Q: The target is a co-chaperone DjlA N-terminal domain-containing protein from Pseudomonadota.

Target sequence: MFVQNLTAEQQSALIYLAHEIARADGSSDELQLGMVEILTKQSEDGVTEKAITVDELVTLFTTERAKCSLLLELLGVAHANEEYHLSEKDMIAGYARKLGISNEKLNALESWVEKQFALSREVTLLLD

Starting minibinder sequence: SLLRRNVIASVAEMARKFAKYFRGKQKEFHKKHGGEAARAFDDLIDLIMTPITMALVPLLRKLLKKARKIDEEEEKRRNN

Predicted starting complex, target first:
Amino acid sequence: MFVQNLTAEQQSALIYLAHEIARADGSSDELQLGMVEILTKQSEDGVTEKAITVDELVTLFTTERAKCSLLLELLGVAHANEEYHLSEKDMIAGYARKLGISNEKLNALESWVEKQFALSREVTLLLD
Amino acid sequence: SLLRRNVIASVAEMARKFAKYFRGKQKEFHKKHGGEAARAFDDLIDLIMTPITMALVPLLRKLLKKARKIDEEEEKRRNN
């Protein structure tokens, strides 16, 4: 859970961007929307989505810890339905580029998220 | 459907309770110690909470699959 590394304003932007990821192909996956609801409930009380521009993103997210926390949460939403679409990947890569996060760092963050989901799937199958 | 929305709301409420509890502990630790010790505590909470949060996704997937099957069976009954 990386929402705890974010301010309330950063959480509002995260929720907005998470909805944008979930809507990337013109319709929203129910599991992805469920993940956005989880993020909303993990946020501080009263936090709701707030639209943000790419220029505002750079101003709002200034520390490496906040930038990586944002990207990890967005990657979590994108991977939730086991179908990481190119449109979602391109959106997240665009955000990372604007934030000054290298391709190498983004690949490491993505690999970490994929490993976490893989471990969860593995244990679910073993317990069946 | 209402059943599937209730499933999502229940899992999200569980996630809220965990987040609120640990945010409270982080605030308490920051008040008492501050500085690098407080940062290390935040890192520990992130490390602990990540597996818990990631386990919520397969749980939610399983519950939504069951809820969808129930909704489909009710739809069949109404159409007969």
């Amino acid at each position: 859970m990386f929402v705890q590394n974010l301010t309330a304003e950063q959480q509002s932007a995260l929720i907005y961007l998470a909805h944008e990821i979930a809507r990337a192909d013109g319709s929203s996956d129910e599991l992805q929307l469920g993940m956005v609801e989880i993020l909303t409930k993990q946020s501080e009380d009263g936090v709701t989505e707030k639209a943000i521009t790419v220029d505002e993103l750079v101003t709002l997210f200034t520390t490496e810890r906040a930038k990586c926390s944002l990207l990890l949460e967005l990657l979590g939403v994108a991977h939730a339905n086991e179908e990481y679409h190119l449109s979602e990947k391109d959106m997240i890569a665009g955000y990372a580029r604007k934030l000054g996060i290298s391709n190498e760092k983004l690949n490491a963050l993505e690999s970490w998220v994929e490993k976490q989901f893989a471990l969860s799937r593995e244990v679910t199958l073993l317990l069946d | 459907s209402l059943l599937r929305r209730n499933v999502i709301a229940s899992v999200a409420e569980m996630a809220r309770k965990f987040a609120k509890y640990f945010r409270g502990k982080q605030k308490e630790f920051h008040k008492k110690h501050g500085g690098e010790a407080a940062r290390a505590f935040d890192d520990l909470i992130d490390l602990i909470m990540t597996p818990i949060t990631m386990a919520l996704v397969p749980l939610l997937r399983k519950l939504l699959k069951k809820a969808r099957k129930i909704d489909e069976e009710e739809e069949k009954r109404r159409n007969n």

A: All the structures and binding outcomes here are predicted rather than measured.

Q: What does V57F do? This valine in the binder's second helix rests against target M35 and F117.

A: It is predicted to be tolerated, and the starting design remains the parent, the best design so far. Phenylalanine meets the same residues, while binder T50 loses its hydrogen bond to target M1. The extra bulk seems to fit without adding anything.

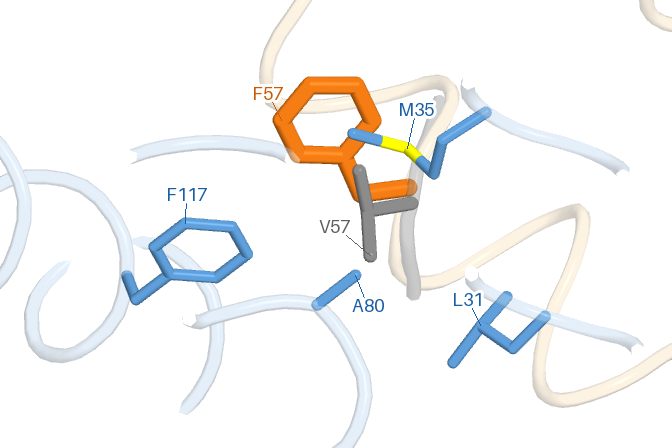
V57F with target L31, M35, A80 and F117, showing the old side chain in gray, the new one in orange and target residues in blue. Dashes in these pictures mark polar contacts in a single prediction; a bond that most other predictions lack is treated as absent in the text.

Q: And Q26T, in the first helix, where glutamine only grazes target Q4?

A: Predicted binding is about the same, so the parent stays. Threonine also just brushes Q4, and new contacts elsewhere with target Q4 and S43 bring no evident benefit.

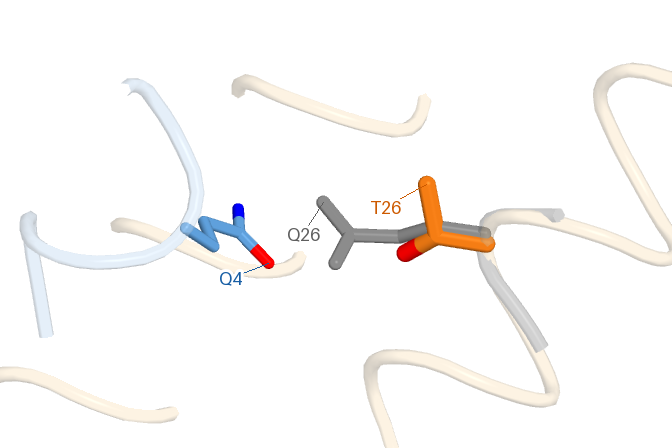
Q26T beside target Q4.

Q: Binder R16, also in the first helix, lies against target K41. How does R16D fare?

A: The replacement is predicted to be damaging and is dropped. Aspartate might seem a natural partner for lysine, but the mutant cannot be placed reliably on the target, leaving no contacts to explain the result.

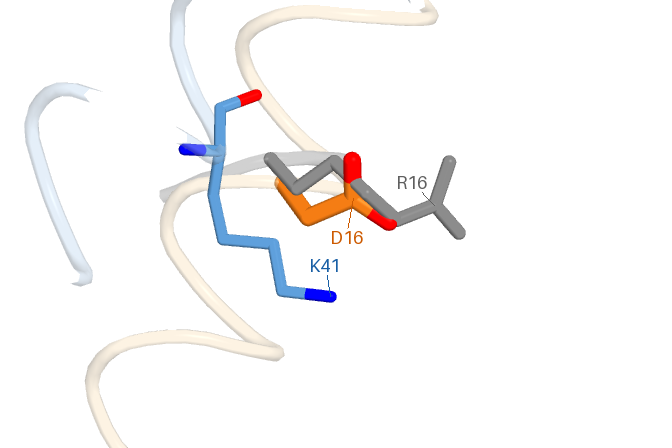
R16D near target K41.

Q: What about D43N? This second-helix aspartate forms a salt bridge with target R65.

A: Predicted binding is stronger, and the mutant becomes the parent. Asparagine hydrogen-bonds to R65, while binder A15 gains contact with target I38, and binder T50 with target Q116. A neutral polar partner apparently serves R65 well.

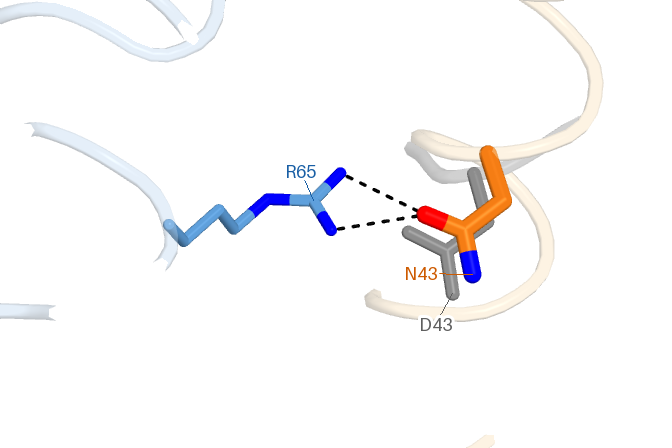
D43N with target R65.

Q: One turn along, binder D46 also pairs with target R65, touches F2 and hydrogen-bonds to Q4 and N5. What happens with D46N?

A: It ranks higher and is carried forward. Asparagine keeps the F2 contact and hydrogen-bonds to target N5, R65 and the backbone of M1. An amide can both donate and accept hydrogen bonds, which may suit this mixed polar patch better than a carboxylate does.

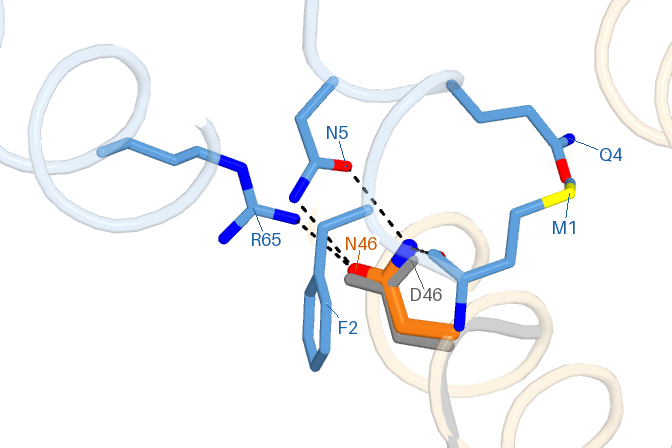
D46N among target M1, F2, Q4, N5 and R65.

Q: How about R16P+L56I? Binder R16 leans on target K41, and L56, in the second helix, hardly reaches target I38.

A: Predicted affinity is far lower, and the pair is discarded. No dependable bound arrangement emerges. Proline lacks the backbone NH that a helix uses for hydrogen bonding and plausibly disrupts the first helix, though neither replacement is tested alone.

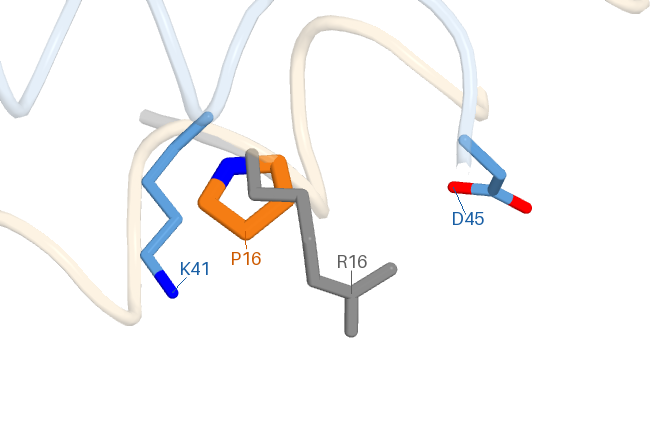
R16P near target K41 and D45.

Q: In the second helix, binder R61 contacts target L31 and forms a salt bridge with E82. What does R61S change?

A: The ranking hardly moves, and the parent keeps arginine. Serine still touches L31 but has no salt bridge, suggesting that this charge pair is dispensable here.

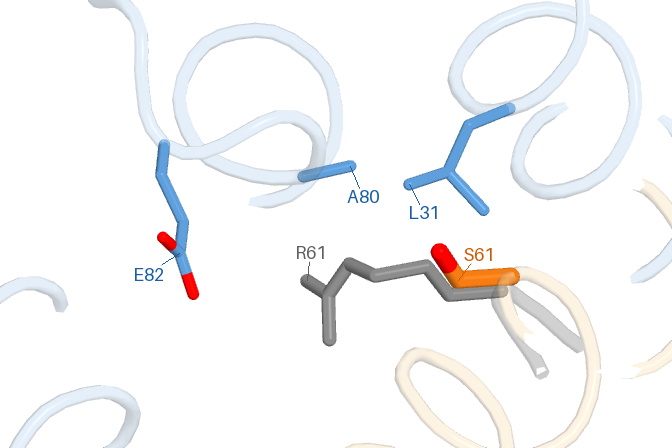
R61S with target L31, A80 and E82.

Q: And T50A? This second-helix threonine hydrogen-bonds to the backbone of target M1 and sits against W112 and Q116.

A: It is predicted to be advantageous and joins the parent. Alanine gives up the hydrogen bond and nestles against target F2 and W112, while binder M54 reaches target V113. A nonpolar side chain probably suits these aromatic neighbours better than a hydroxyl does.

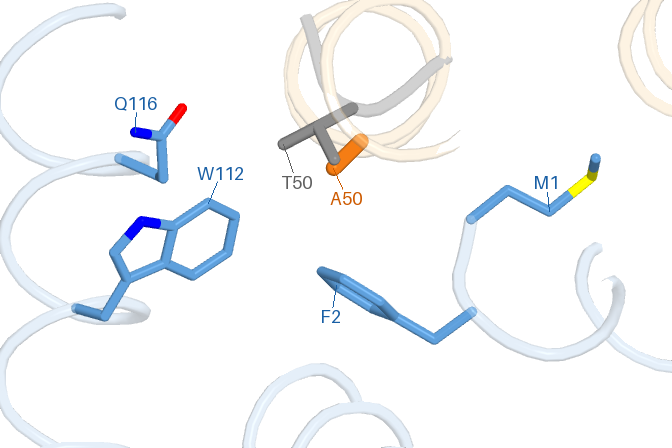
T50A among target M1, F2, W112 and Q116.

Q: What comes of I8N+N43D? Binder I8, in the first helix, covers target G34 and E37, while binder N43 hydrogen-bonds to target R65.

A: The mutant ranks far lower and is set aside. D43 restores the salt bridge, but N8 scarcely reaches E37, and other contacts with target E30, L31 and I38 disappear. Losing hydrophobic cover over the target helix probably hurts, although the pair also undoes an earlier gain.

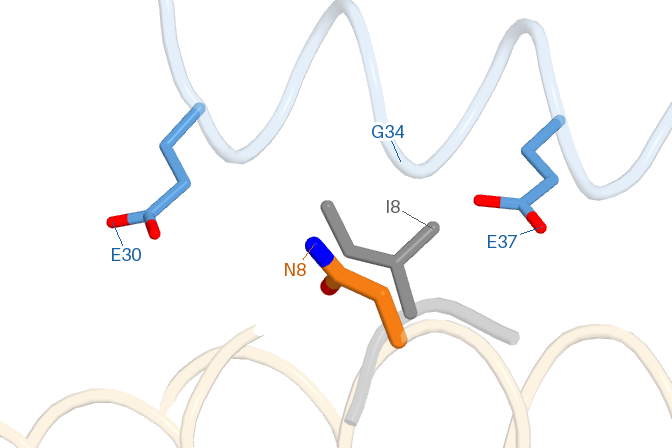
I8N beside target E30, G34 and E37.

Q: What does R16D do in the present parent, where the arginine still lies along target K41?

A: It is again predicted to diminish binding, so arginine stays. Aspartate touches K41 but sits close to target D45, and repulsion between the acids is a likely cost. Binder A12 also loses contact with K41, and a new salt bridge from binder K20 to D45 apparently fails to compensate.

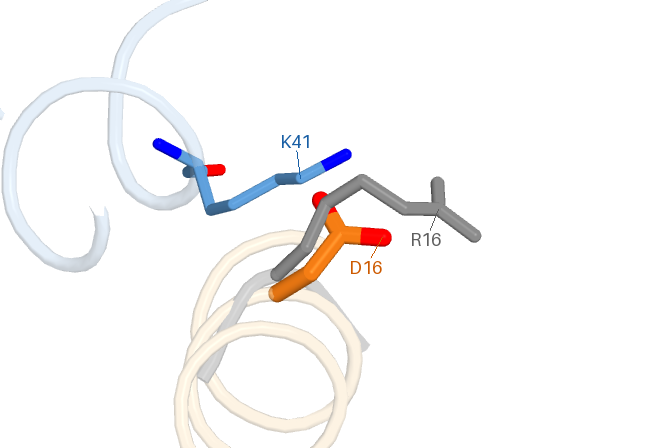
R16D alongside target K41.

Q: How does Q26R+P58A fare? Binder Q26 now touches and hydrogen-bonds to target Q4, and P58, in the second helix, skims target S120.

A: The pair is predicted to boost binding, and both replacements are kept. R26 only grazes Q4, and A58 only grazes S120. Target M1 trades binder A19 and M49 for A50 and T53. Removing a proline may regularize the second helix, but the credit cannot be assigned to either replacement.

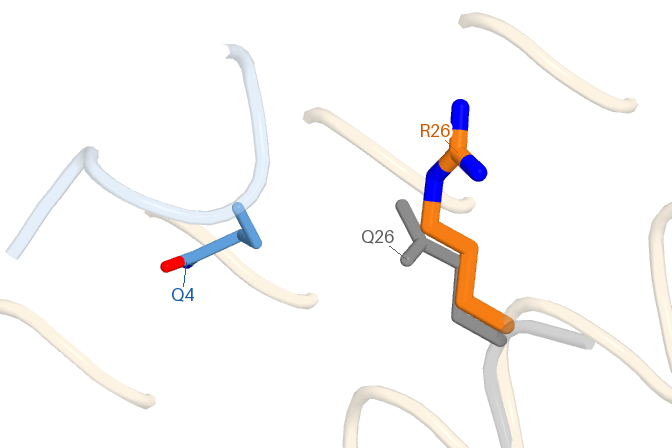
Q26R next to target Q4.

Q: Binder A15, in the first helix, sits against target I38 and Q42. What about A15V?

A: Predicted binding is much weaker, so alanine remains. Valine touches the same residues, but binder I8 loses target E37, binder A12 loses target K41, and binder N46 loses its hydrogen bond to target R65. The branched side chain may wedge a close-fitting surface out of position.

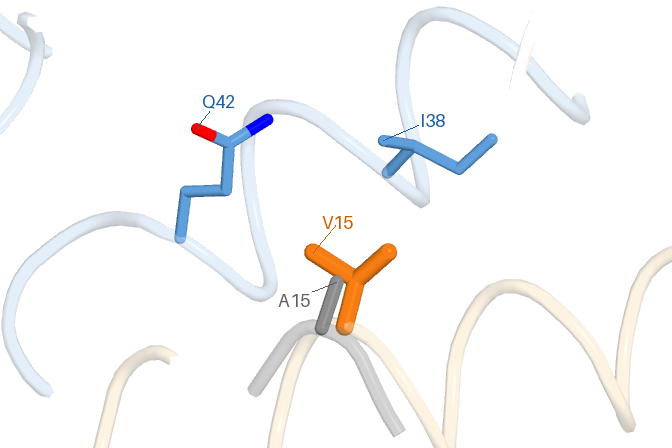
A15V against target I38 and Q42.

Q: And R61M+R68V, both in the second helix? R61 touches target L31, pairs with E82 and hydrogen-bonds to the A80 backbone, while R68 forms a salt bridge with target E30.

A: This mutant ranks lower and is not kept. Methionine contacts L31 and E82 without the polar bonds, and valine makes no lasting target contact. Since R61S is tolerated in an earlier parent, the cost may come from losing R68 or both bridges together.

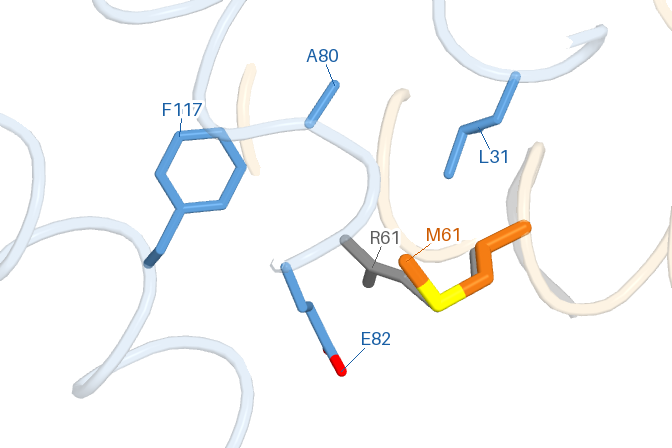
R61M with target L31, A80, E82 and F117.

Q: What does R4Q+N46D do? Binder R4, in the first helix, forms a salt bridge with target E30, and binder N46 touches target F2 and hydrogen-bonds to N5 and R65.

A: Predicted affinity is essentially unchanged, and the parent stands. The new glutamine barely reaches E30, while aspartate keeps F2 and N5, bonds to target Q4 and pairs with R65. The contacts do not explain why reversing D46N is tolerated in this combination.

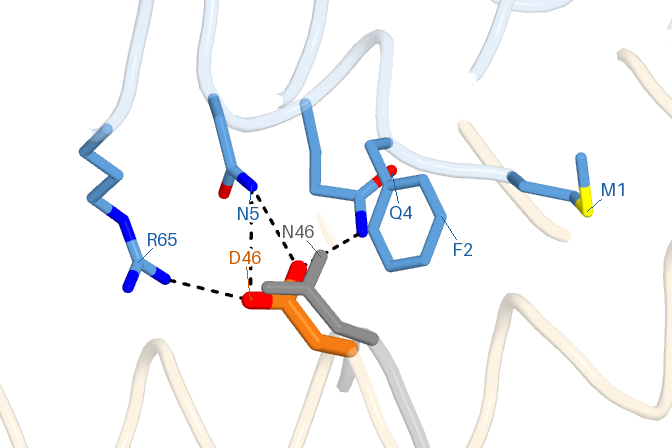
N46D among target M1, F2, Q4, N5 and R65.

Q: Binder A50 now rests on target M1 and W112. How about A50L?

A: Leucine is predicted to be tolerated, with no gain to displace the parent. It retains both contacts and adds target Q116. The site evidently has room, so the benefit of T50A may owe more to polarity than to size.

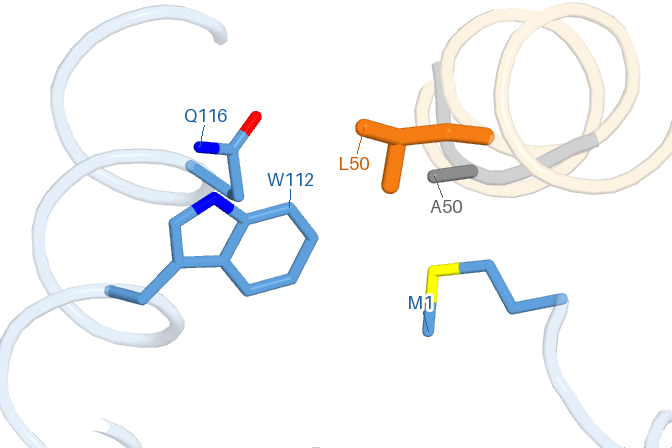
A50L with target M1, W112 and Q116.

Q: What about N46Y, replacing the asparagine that touches target F2 and bonds to N5 and R65?

A: Predicted affinity is lower, and asparagine is retained. Tyrosine still meets F2 but makes neither hydrogen bond, probably because its bulky ring holds the hydroxyl away from those partners.

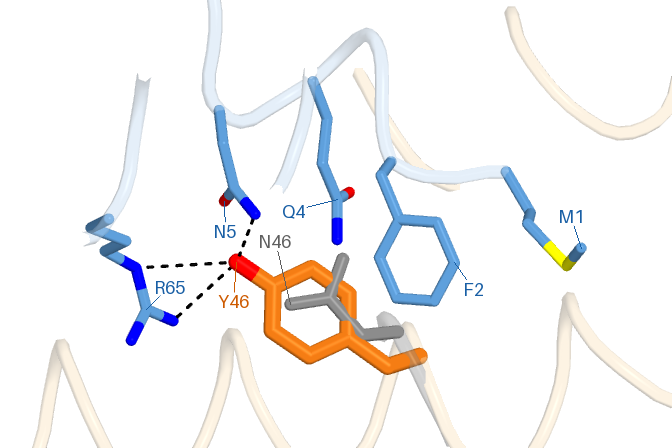
N46Y near target M1, F2, Q4, N5 and R65.

Q: Binder L64, in the second helix, lies across target E30 and L31. What happens with L64A?

A: It is predicted to be severely damaging and is dropped. Alanine has no persistent contact with the target, and first-helix contacts with target E37 and I38 are lost too. Leucine's reach appears to anchor this end of the interface.

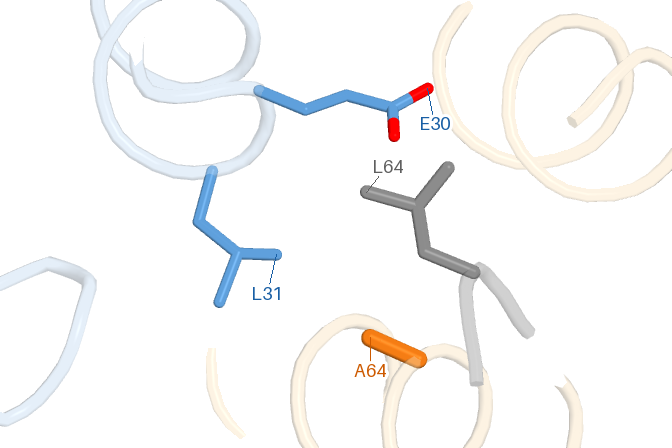
L64A beside target E30 and L31.

Q: And V57I+L64R? Binder V57 touches target M35, and binder L64 covers target E30 and L31.

A: Predicted binding is far weaker, so the parent is unchanged. Isoleucine adds target I38, A80 and F117, while arginine keeps E30 and L31 and forms a salt bridge with target D29. However, binder R4 and I8 lose packing against the target. The pair may push the first helix aside, though neither replacement is isolated.

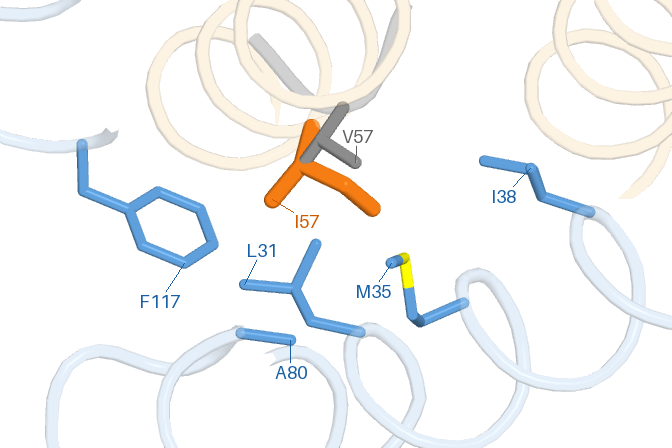
V57I among target L31, M35, I38, A80 and F117.

Q: Which design ranks highest overall?

A: The one carrying Q26R+D43N+D46N+T50A+P58A. It ranks far higher than the start, and its interface is predicted with confidence.

Final sequence: SLLRRNVIASVAEMARKFAKYFRGKRKEFHKKHGGEAARAFDNLINLIMAPITMALVALLRKLLKKARKIDEEEEKRRNN

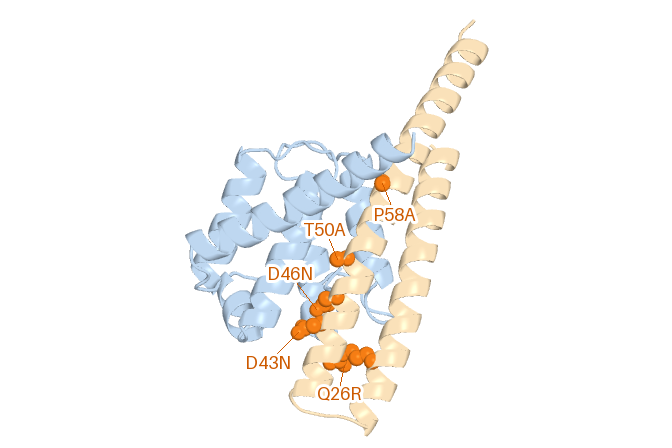
The final complex, with the target in pale blue, the binder in pale orange and side chains that differ from the start as orange spheres.

Q: What does this target want from a binder?

A: The predictions favor two helices fitted closely against the target stretch from E30 to Q42, with hydrophobic binder I8 and L64 at one end and a small A15 against target I38 and Q42. They favor neutral amides at binder 43 and 46 for hydrogen bonding around target N5 and R65, and a nonpolar residue at binder 50, alanine or leucine, beside target W112. Binder M54 and V57 cover target F117 and M35, and position 57 also accepts phenylalanine.

On the binder, R26 and A58 are favored as a pair, R16 is worth keeping, and R68 may be too, whereas R61 can give way to serine. The predictions disfavor aspartate at 16, valine at 15, tyrosine at 46 and alanine at 64. From paired replacements only, they also caution against proline within the helices, a polar residue at 8 and arginine at 64.